# Interface changes in a nanobody against a DNA deaminase immunity protein

The target is the double-stranded DNA deaminase immunity protein of Burkholderia cenocepacia.

Target sequence: MYADDFDGEIEIDEVDSLVEFLSRRPAFDANNFVLTFEESGFPQLNIFAKNDIAVVYYMDIGENFVSKGNSASGGTEKFYENKLGGEVDLSKDCVVSKEQMIEAAKQFFATKQRPEQLTWSEL

Starting nanobody, numbered sequentially along the chain: QLQLVESGGGLVQAGGSLRLSCTASGFFNSGGWFRQGPGKEREFVASIRLLDGSTNYADSVKGRFTISRDNAKNTLYLQMNSLKSEDTAVYYCAANRRILFSFKEEPEEYDYWGKGTRVTVSS

The predicted pose of the binder on its target:
């Protein structure tokens, strides 16, 4: 599986390597990931991670989804686009736990399809 | 390593049109066009985000230029209409593999760059 984070590209062939990679926080206690099997880049996961929380996107041609968390409070949570501090505010309604993100990534690694372990909102 | 190759530049009369293409060696989730005129710094022209197809334009090109993409070919386009002598520049394609939510106008926010294609608008 092709993977990319703040520090660049890697190829991941094993689940344990995937879990280790997704635990990396190179700057701002944060990272940003793209995971895909295809040179076309679709389907893919895009993951904003900070500390123990994440926002997960599943993208395929013509079908894009974002994770749906359990927050009812509204508001935003700050994430980072790169290790230079490109800040982005994402809806708290989309925030899931790190553990939920890792389990979703493991299911994507196994099936190459949208993880069913998350609730999704279509974009 | 994502490689970007621009094409479609050339000599055109004022009021004319050109279409620039940027072919990527793989997928990207954010793309943009920049330009550098004689004796000037590189300036933002347009950007597009794959996630939702959202676009952003410099004020000097709004209504005249259109950025678009073809995901099946990993290709970014810039349609340039109603060209002016002030549009004379080397045009650069830029891209990121990860999503950029912010339509940053800063060159530092882009990881990959083409070598440029020259556009000359004659009066």
């Amino acid at each position: 599986m092709y993977a990319d984070d703040f520090d660049g590209e890697i190829e991941i062939d094993e689940v344990d390597s995937l879990v280790e990679f997704l635990s990396r926080r190179p700057a701002f206690d944060a990272n940003n990931f793209v995971l895909t099997f295809e040179e076309s880049g679709f389907p893919q996961l895009n993951i904003f991670a900070k500390n123990d929380i994440a926002v997960v996107y599943y993208m395929d041609i013509g079908e894009n989804f974002v994770s749906k968390g359990n927050s009812a409070s509204g508001g935003t949570e700050k994430f980072y686009e790169n290790k230079l501090g490109g800040e982005v505010d994402l809806s708290k309604d989309c925030v899931v736990s790190k553990e939920q993100m890792i389990e979703a990534a493991k299911q994507f690694f196994a099936t190459k399809q949208r993880p069913e372990q998350l609730t999704w909102s279509e974009l | 390593q994502l490689q970007l190759v621009e094409s479609g530049g050339g000599l055109v009369q004022a009021g004319g049109s050109l279409r620039l293409s940027c072919t990527a060696s793989g997928f990207f989730n954010s793309g943009g066009w920049f330009r550098q005129g004689p004796g000037k710094e590189r300036e933002f022209v347009a950007s597009i985000r794959l996630l939702d197809g959202s676009t952003n334009y410099a004020d000097s090109v709004k209504g005249r230029f259109t950025i678009s993409r073809d995901n099946a070919k990993n290709t970014l386009y810039l349609q340039m209409n109603s060209l002016k002598s002030e549009d004379t520049a080397v045009y650069y394609c830029a891209a990121n593999r990860r999503i950029l939510f912010s339509f940053k106008e800063e060159p530092e926010e882009y990881d990959y760059w083409g070598k440029g294609t020259r556009v000359t608008v004659s009066s």

All structures and binding outcomes are computed estimates, and none has been tested by experiment.

## The CDR3 periphery

The first variant makes the change E105T, at a binder glutamate with no persistent target contact. The predicted consequence is preserved binding. Threonine also stays clear of the target, which probably explains the tolerance despite scattered contact shifts elsewhere. The starting design remains the incumbent, the best design so far and the basis of the next variant.

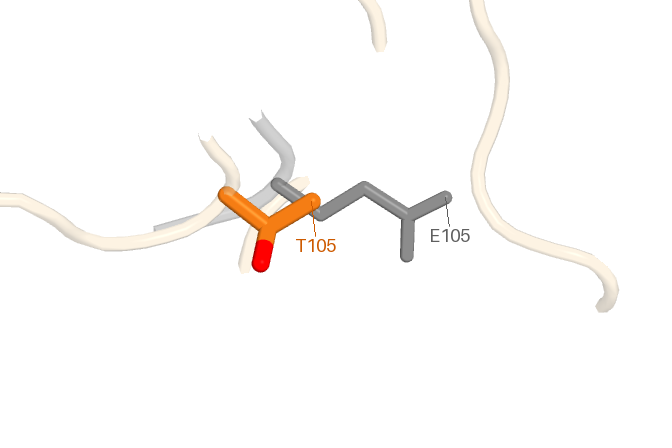
E105T, with the old side chain in gray and the new in orange; target residues, blue in close-ups, are too distant to be drawn here. Here and below, any dashes link polar atoms that lie close in one sampled model; the discussion ignores those that don't recur across predictions.

## CDR1 and the base of CDR3

F27N replaces a binder phenylalanine that rests against target Y2, V34, T36, S40 and G41. The bottom line is poorer predicted binding, and F27 stays. The variant cannot be placed reliably on the target, so its contacts are unknown. A small polar amide is plausibly a poor substitute for a ring that covers nonpolar surface.

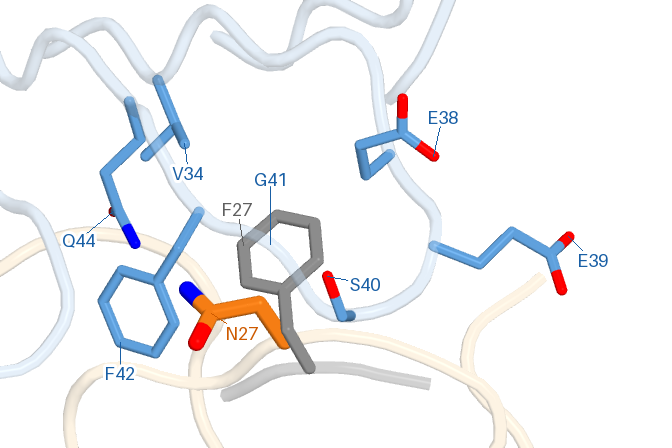
F27N beside target V34, the E38–F42 loop and Q44.

R97Y changes a binder arginine that forms a salt bridge with target E9 and both packs against and hydrogen-bonds to target Y2. Introducing it produces a large decline in predicted binding, so the incumbent stands. No dependable bound arrangement emerges. Tyrosine cannot pair charges with the target glutamate, and its rigid ring may fit badly where a flexible chain lay.

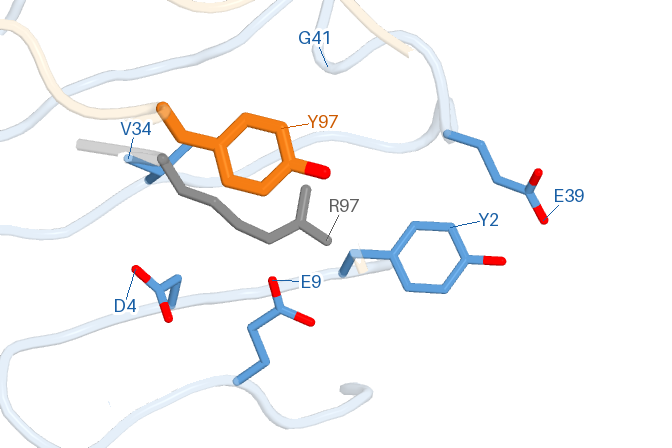
R97Y with target Y2, D4, E9, V34, E39 and G41.

N29M replaces a binder asparagine that hydrogen-bonds to target Q44. When it is applied, binding is expected to weaken, and the change is dropped. Methionine gives up that bond and reaches target M59, while binder R98 loses its packing against target D5. The longer, nonpolar chain may be poorly suited to the space beside the target glutamine.

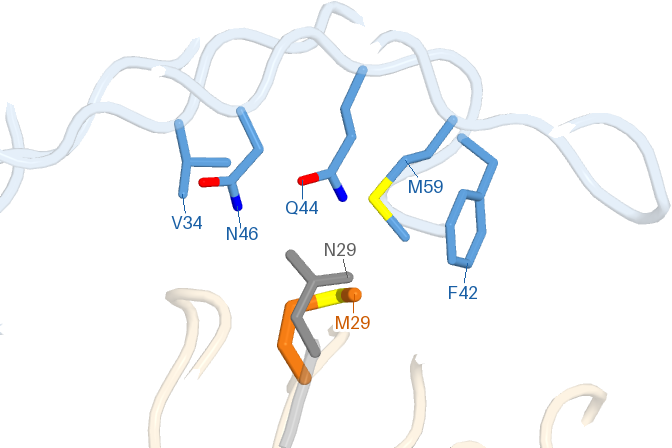
N29M among target V34, F42, Q44, N46 and M59.

R98Q alters a binder arginine that forms a salt bridge with target D4 and lies along target D5, N32 and V34. The computed consequence is weakened binding, so R98 is retained. Glutamine keeps only the contact with target N32, and the hydrogen bond from binder E109 to target N82 is among the losses elsewhere. A shorter, neutral amide probably serves this acidic patch less well.

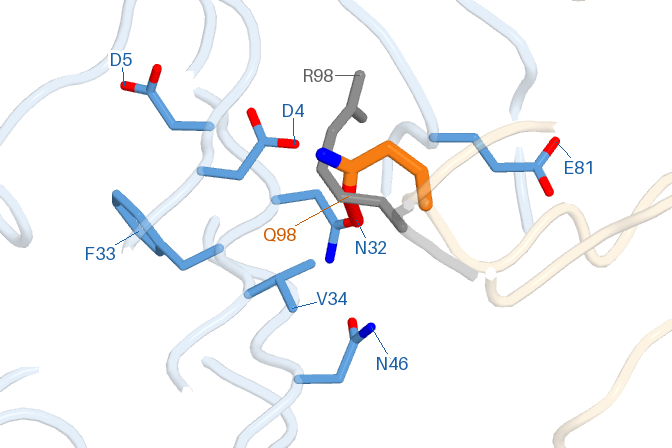
R98Q near target D4, D5, N32, V34 and E81.

N96L changes a binder asparagine that has no lasting contact with the target. On balance, predicted binding is essentially unaffected, and the incumbent is kept. Leucine likewise finds no partner. Nearby, the backbone of binder I99 gains a hydrogen bond to target N32, while binder D111 approaches the similarly charged target D4; such shifts may offset each other.

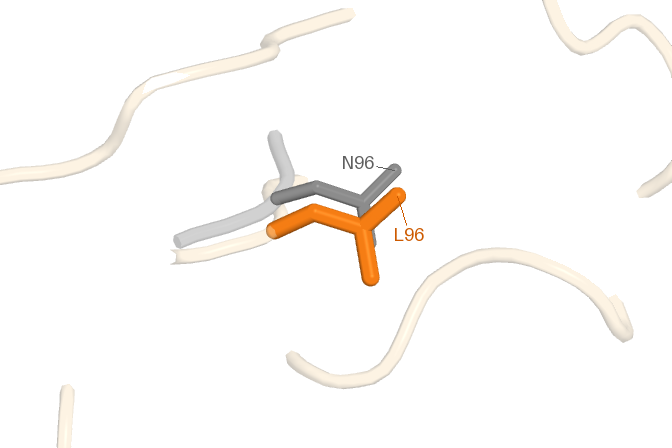
N96L, with no target residue near enough to show.

## CDR3 against the target sheet and E81

F101L replaces a binder ring seated against target F48, Y57, V88 and L90, at a position whose backbone hydrogen-bonds to target E81. Introducing it yields an improvement in predicted binding, and this variant becomes the incumbent. Leucine touches the same residues and keeps the backbone bond, so the contacts do not explain the gain. A smaller, more flexible hydrophobic side chain may settle into this patch more easily.

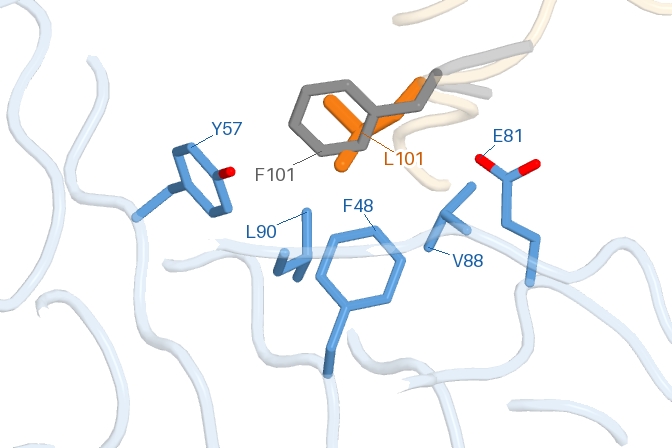
F101L against target F48, Y57, E81, V88 and L90.

The next variant combines I99L, S102G and K104Y. In the incumbent, binder I99 lies against target N46, F48 and M59, with a backbone hydrogen bond to target N32. Binder S102 hydrogen-bonds to target E81 through both backbone and side chain, and binder K104 forms a salt bridge with the same glutamate. When these changes are applied, binding is predicted to strengthen, and all three pass into the incumbent.

Binder L99 adds a backbone hydrogen bond to target N46 and exchanges target M59 for Y57 as a packing partner. Binder G102 keeps the backbone bond to target E81, while binder Y104 hydrogen-bonds to that glutamate and rests against it and target G86. Binder R98 loses its salt bridge to target D4. Closer seating of the loop may outweigh the lost charge pairs, but no single change can be credited.

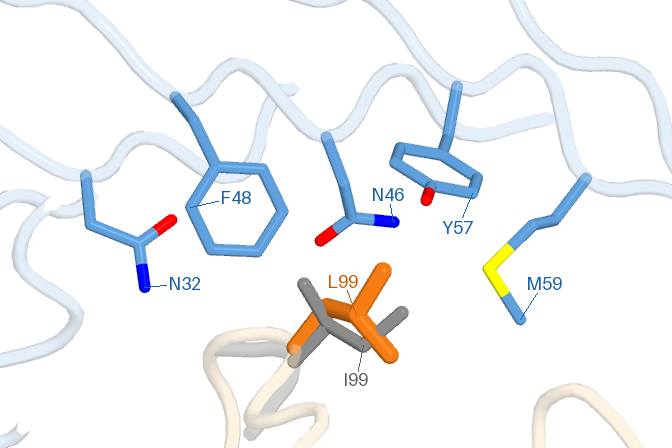
I99L with target N32, N46, F48, Y57 and M59.

R98H, L100N and E109H are made together. Binder R98 now lies along target D4, D5 and V34 and hydrogen-bonds to the target backbone at D5 and E81. Binder L100 touches target E81, and binder E109 hydrogen-bonds to target N82. The modeled consequence is roughly preserved binding, and the incumbent stands.

Binder H98 hydrogen-bonds to target D4 and the D5 backbone, and binder H109 keeps the bond to target N82. Binder N100 only grazes target N32 and E81. Histidine may stand in for arginine because it still engages the aspartates, although the accompanying changes could mask a cost.

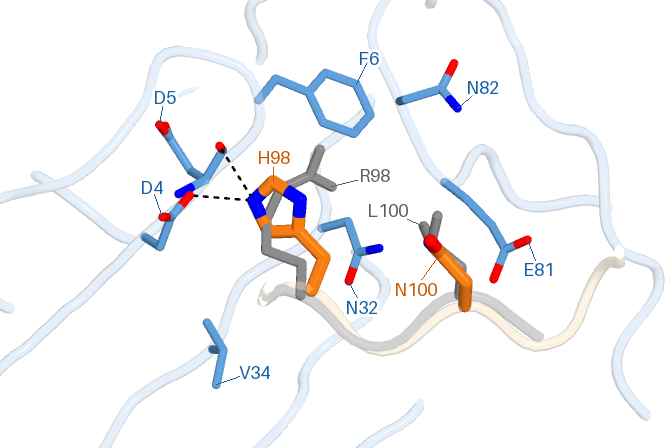
R98H and L100N near target D4, D5, N32, E81 and N82.

## CDR1 around positions 29 and 30

S30F replaces a binder serine that makes no sustained target contact. The bottom line is improved predicted binding, and F30 joins the incumbent. Phenylalanine makes no sustained contact either. Elsewhere, binder L99 gains packing against target M59, and binder E109 loses its bond to target N82. Direct contacts offer no explanation; the ring may act by shaping the binder's own loops.

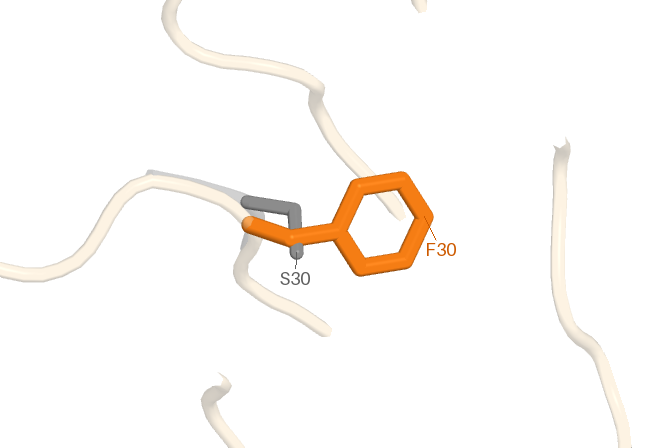
S30F, with no target residue within drawing distance.

N29T alters the binder asparagine that hydrogen-bonds to target Q44. Introducing it gives no appreciable shift in predicted binding, so N29 stays. Threonine merely brushes target Q44, binder L99 loses its bond to target N46, and binder E109 regains its bond to target N82. The Q44 bond thus appears dispensable, suggesting that methionine's earlier penalty reflects its length or nonpolar character.

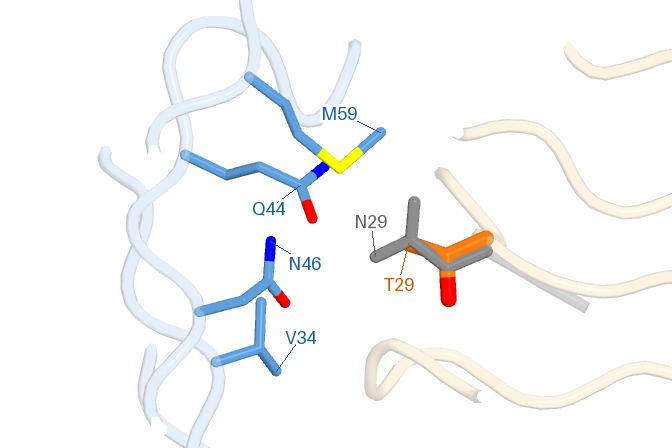
N29T beside target V34, Q44, N46 and M59.

## The target sheet around Y57 and M59

L99I, L101F and Y104L form the next variant. Binder L99 covers target N46, F48, Y57 and M59, with backbone hydrogen bonds to target N32 and N46. Binder L101 sits against target F48, Y57 and V88, and binder Y104 engages target E81 and G86. When the set is applied, binding is expected to weaken, and it is not adopted.

Binder I99 leaves the sheet and touches only target E81, while binder L104 has no stable partner. Binder F101 still occupies the hydrophobic patch. The losses at positions 99 and 104 plausibly contribute, but phenylalanine at 101 is already disfavored relative to leucine, so the cost cannot be apportioned.

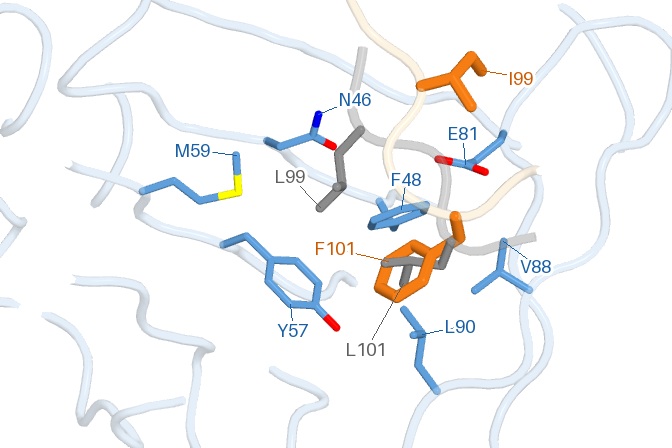
L101F and L99I with target N46, F48, Y57, M59, E81, V88 and L90.

Another combination is F30S, L50W and L99I. Binder F30 has no regular target partner, binder L50 skims target F42, and binder L99 holds the sheet contacts just described. The predicted consequence is greatly weakened binding, and the incumbent is retained.

Binder W50 lies on target Y57, M59 and N64, while binder L51 loses its contacts with M59 and N64. Binder I99 keeps its packing but loses the backbone bond to target N32, and binder S30 remains out of contact. Tryptophan may crowd out its neighbor, but the variant also undoes the favorable S30F, and no change is isolated.

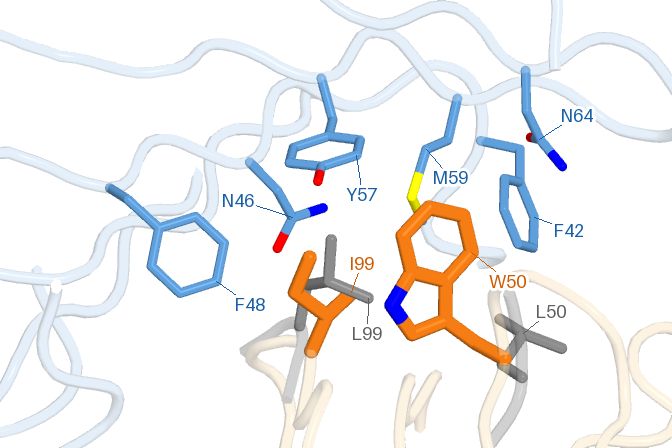
L99I and L50W with target F42, N46, F48, Y57, M59 and N64.

## The target E38–F42 loop and acidic N-terminal patch

F27L replaces the binder ring that covers target V34, T36, S40 and G41, at a position sharing a backbone hydrogen bond with target E39. On balance, computed binding is about the same, and F27 stays. Leucine rests against target S40 and F42, binder R97 gains contacts with target E39, and binder Y112 loses its bond to target E9. Taken with F27N, this suggests that hydrophobic character matters more here than aromaticity.

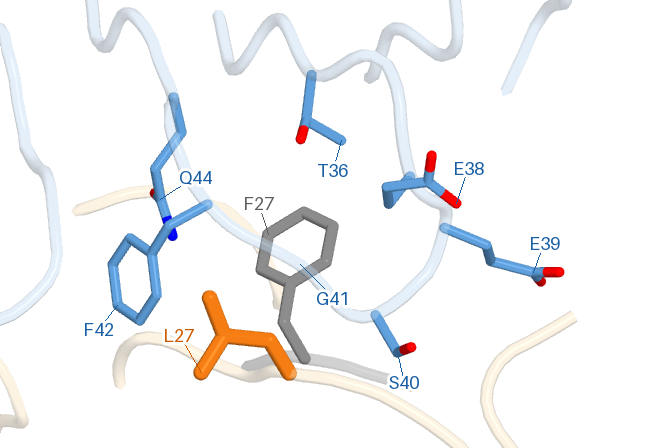
F27L beside target T36, the E38–F42 loop and Q44.

R98M changes the binder arginine that now packs along target D4, D5, F6, N32 and V34, again pairs with target D4, and hydrogen-bonds to the target backbone at D5 and E81. Introducing it brings a decline in predicted binding, and R98 is kept. Methionine still touches target D5, N32 and V34 and gains a backbone bond to target N46, but binder L99 loses its backbone bonds to target N32 and N46. Like glutamine, methionine fails to engage target D4, suggesting that packing cannot replace polar bonds to the acidic patch.

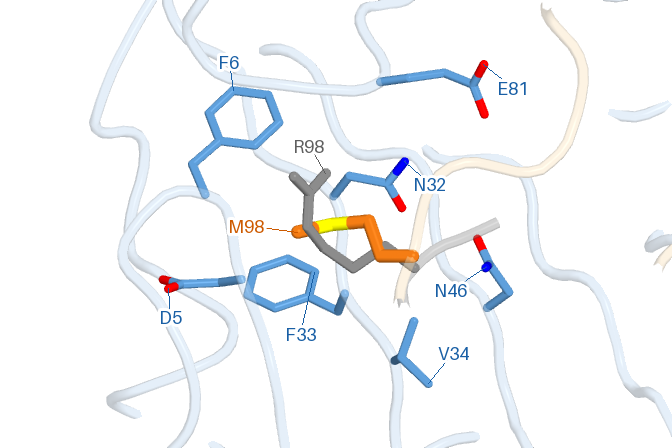
R98M among target D5, F6, N32, V34, N46 and E81.

## The interface as a whole

The best design overall carries S30F, I99L, F101L, S102G and K104Y, and its predicted binding is far better than that of the starting nanobody.

Final sequence: QLQLVESGGGLVQAGGSLRLSCTASGFFNFGGWFRQGPGKEREFVASIRLLDGSTNYADSVKGRFTISRDNAKNTLYLQMNSLKSEDTAVYYCAANRRLLLGFYEEPEEYDYWGKGTRVTVSS

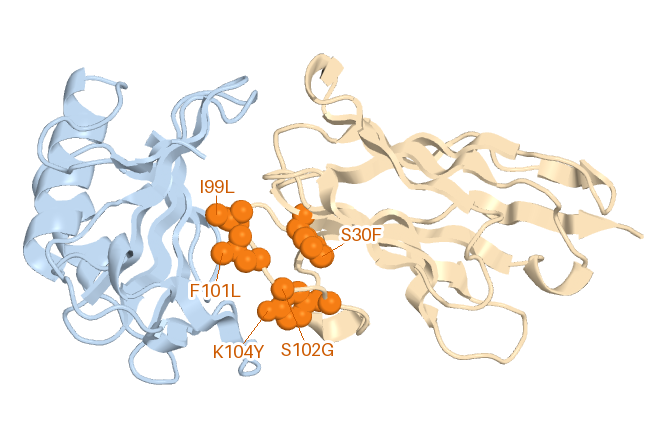
The final complex, with the target in pale blue, the binder in pale orange and side chains that differ from the start as orange spheres.

The predictions favor a binder that combines charge pairing at the target's acidic N-terminal region with hydrophobic packing on its sheet. Binder R97 and R98 meet target E9 and D4, respectively, and histidine at 98 is tolerated in one combination. Around target F48 and Y57, leucine is preferred to phenylalanine at binder position 101. Binder L99, G102 and Y104 are favored as a group, bonding to target N32, N46 and E81. In the binder's CDR1, position 27 suits a hydrophobic side chain, 29 a small polar one, and 30 phenylalanine, apparently through an indirect effect.

The predictions argue against asparagine at binder position 27, methionine at 29, glutamine or methionine at 98, and especially tyrosine at 97. Tryptophan at 50, isoleucine at 99 and leucine at 104 also warrant caution, although that evidence comes only from combined changes.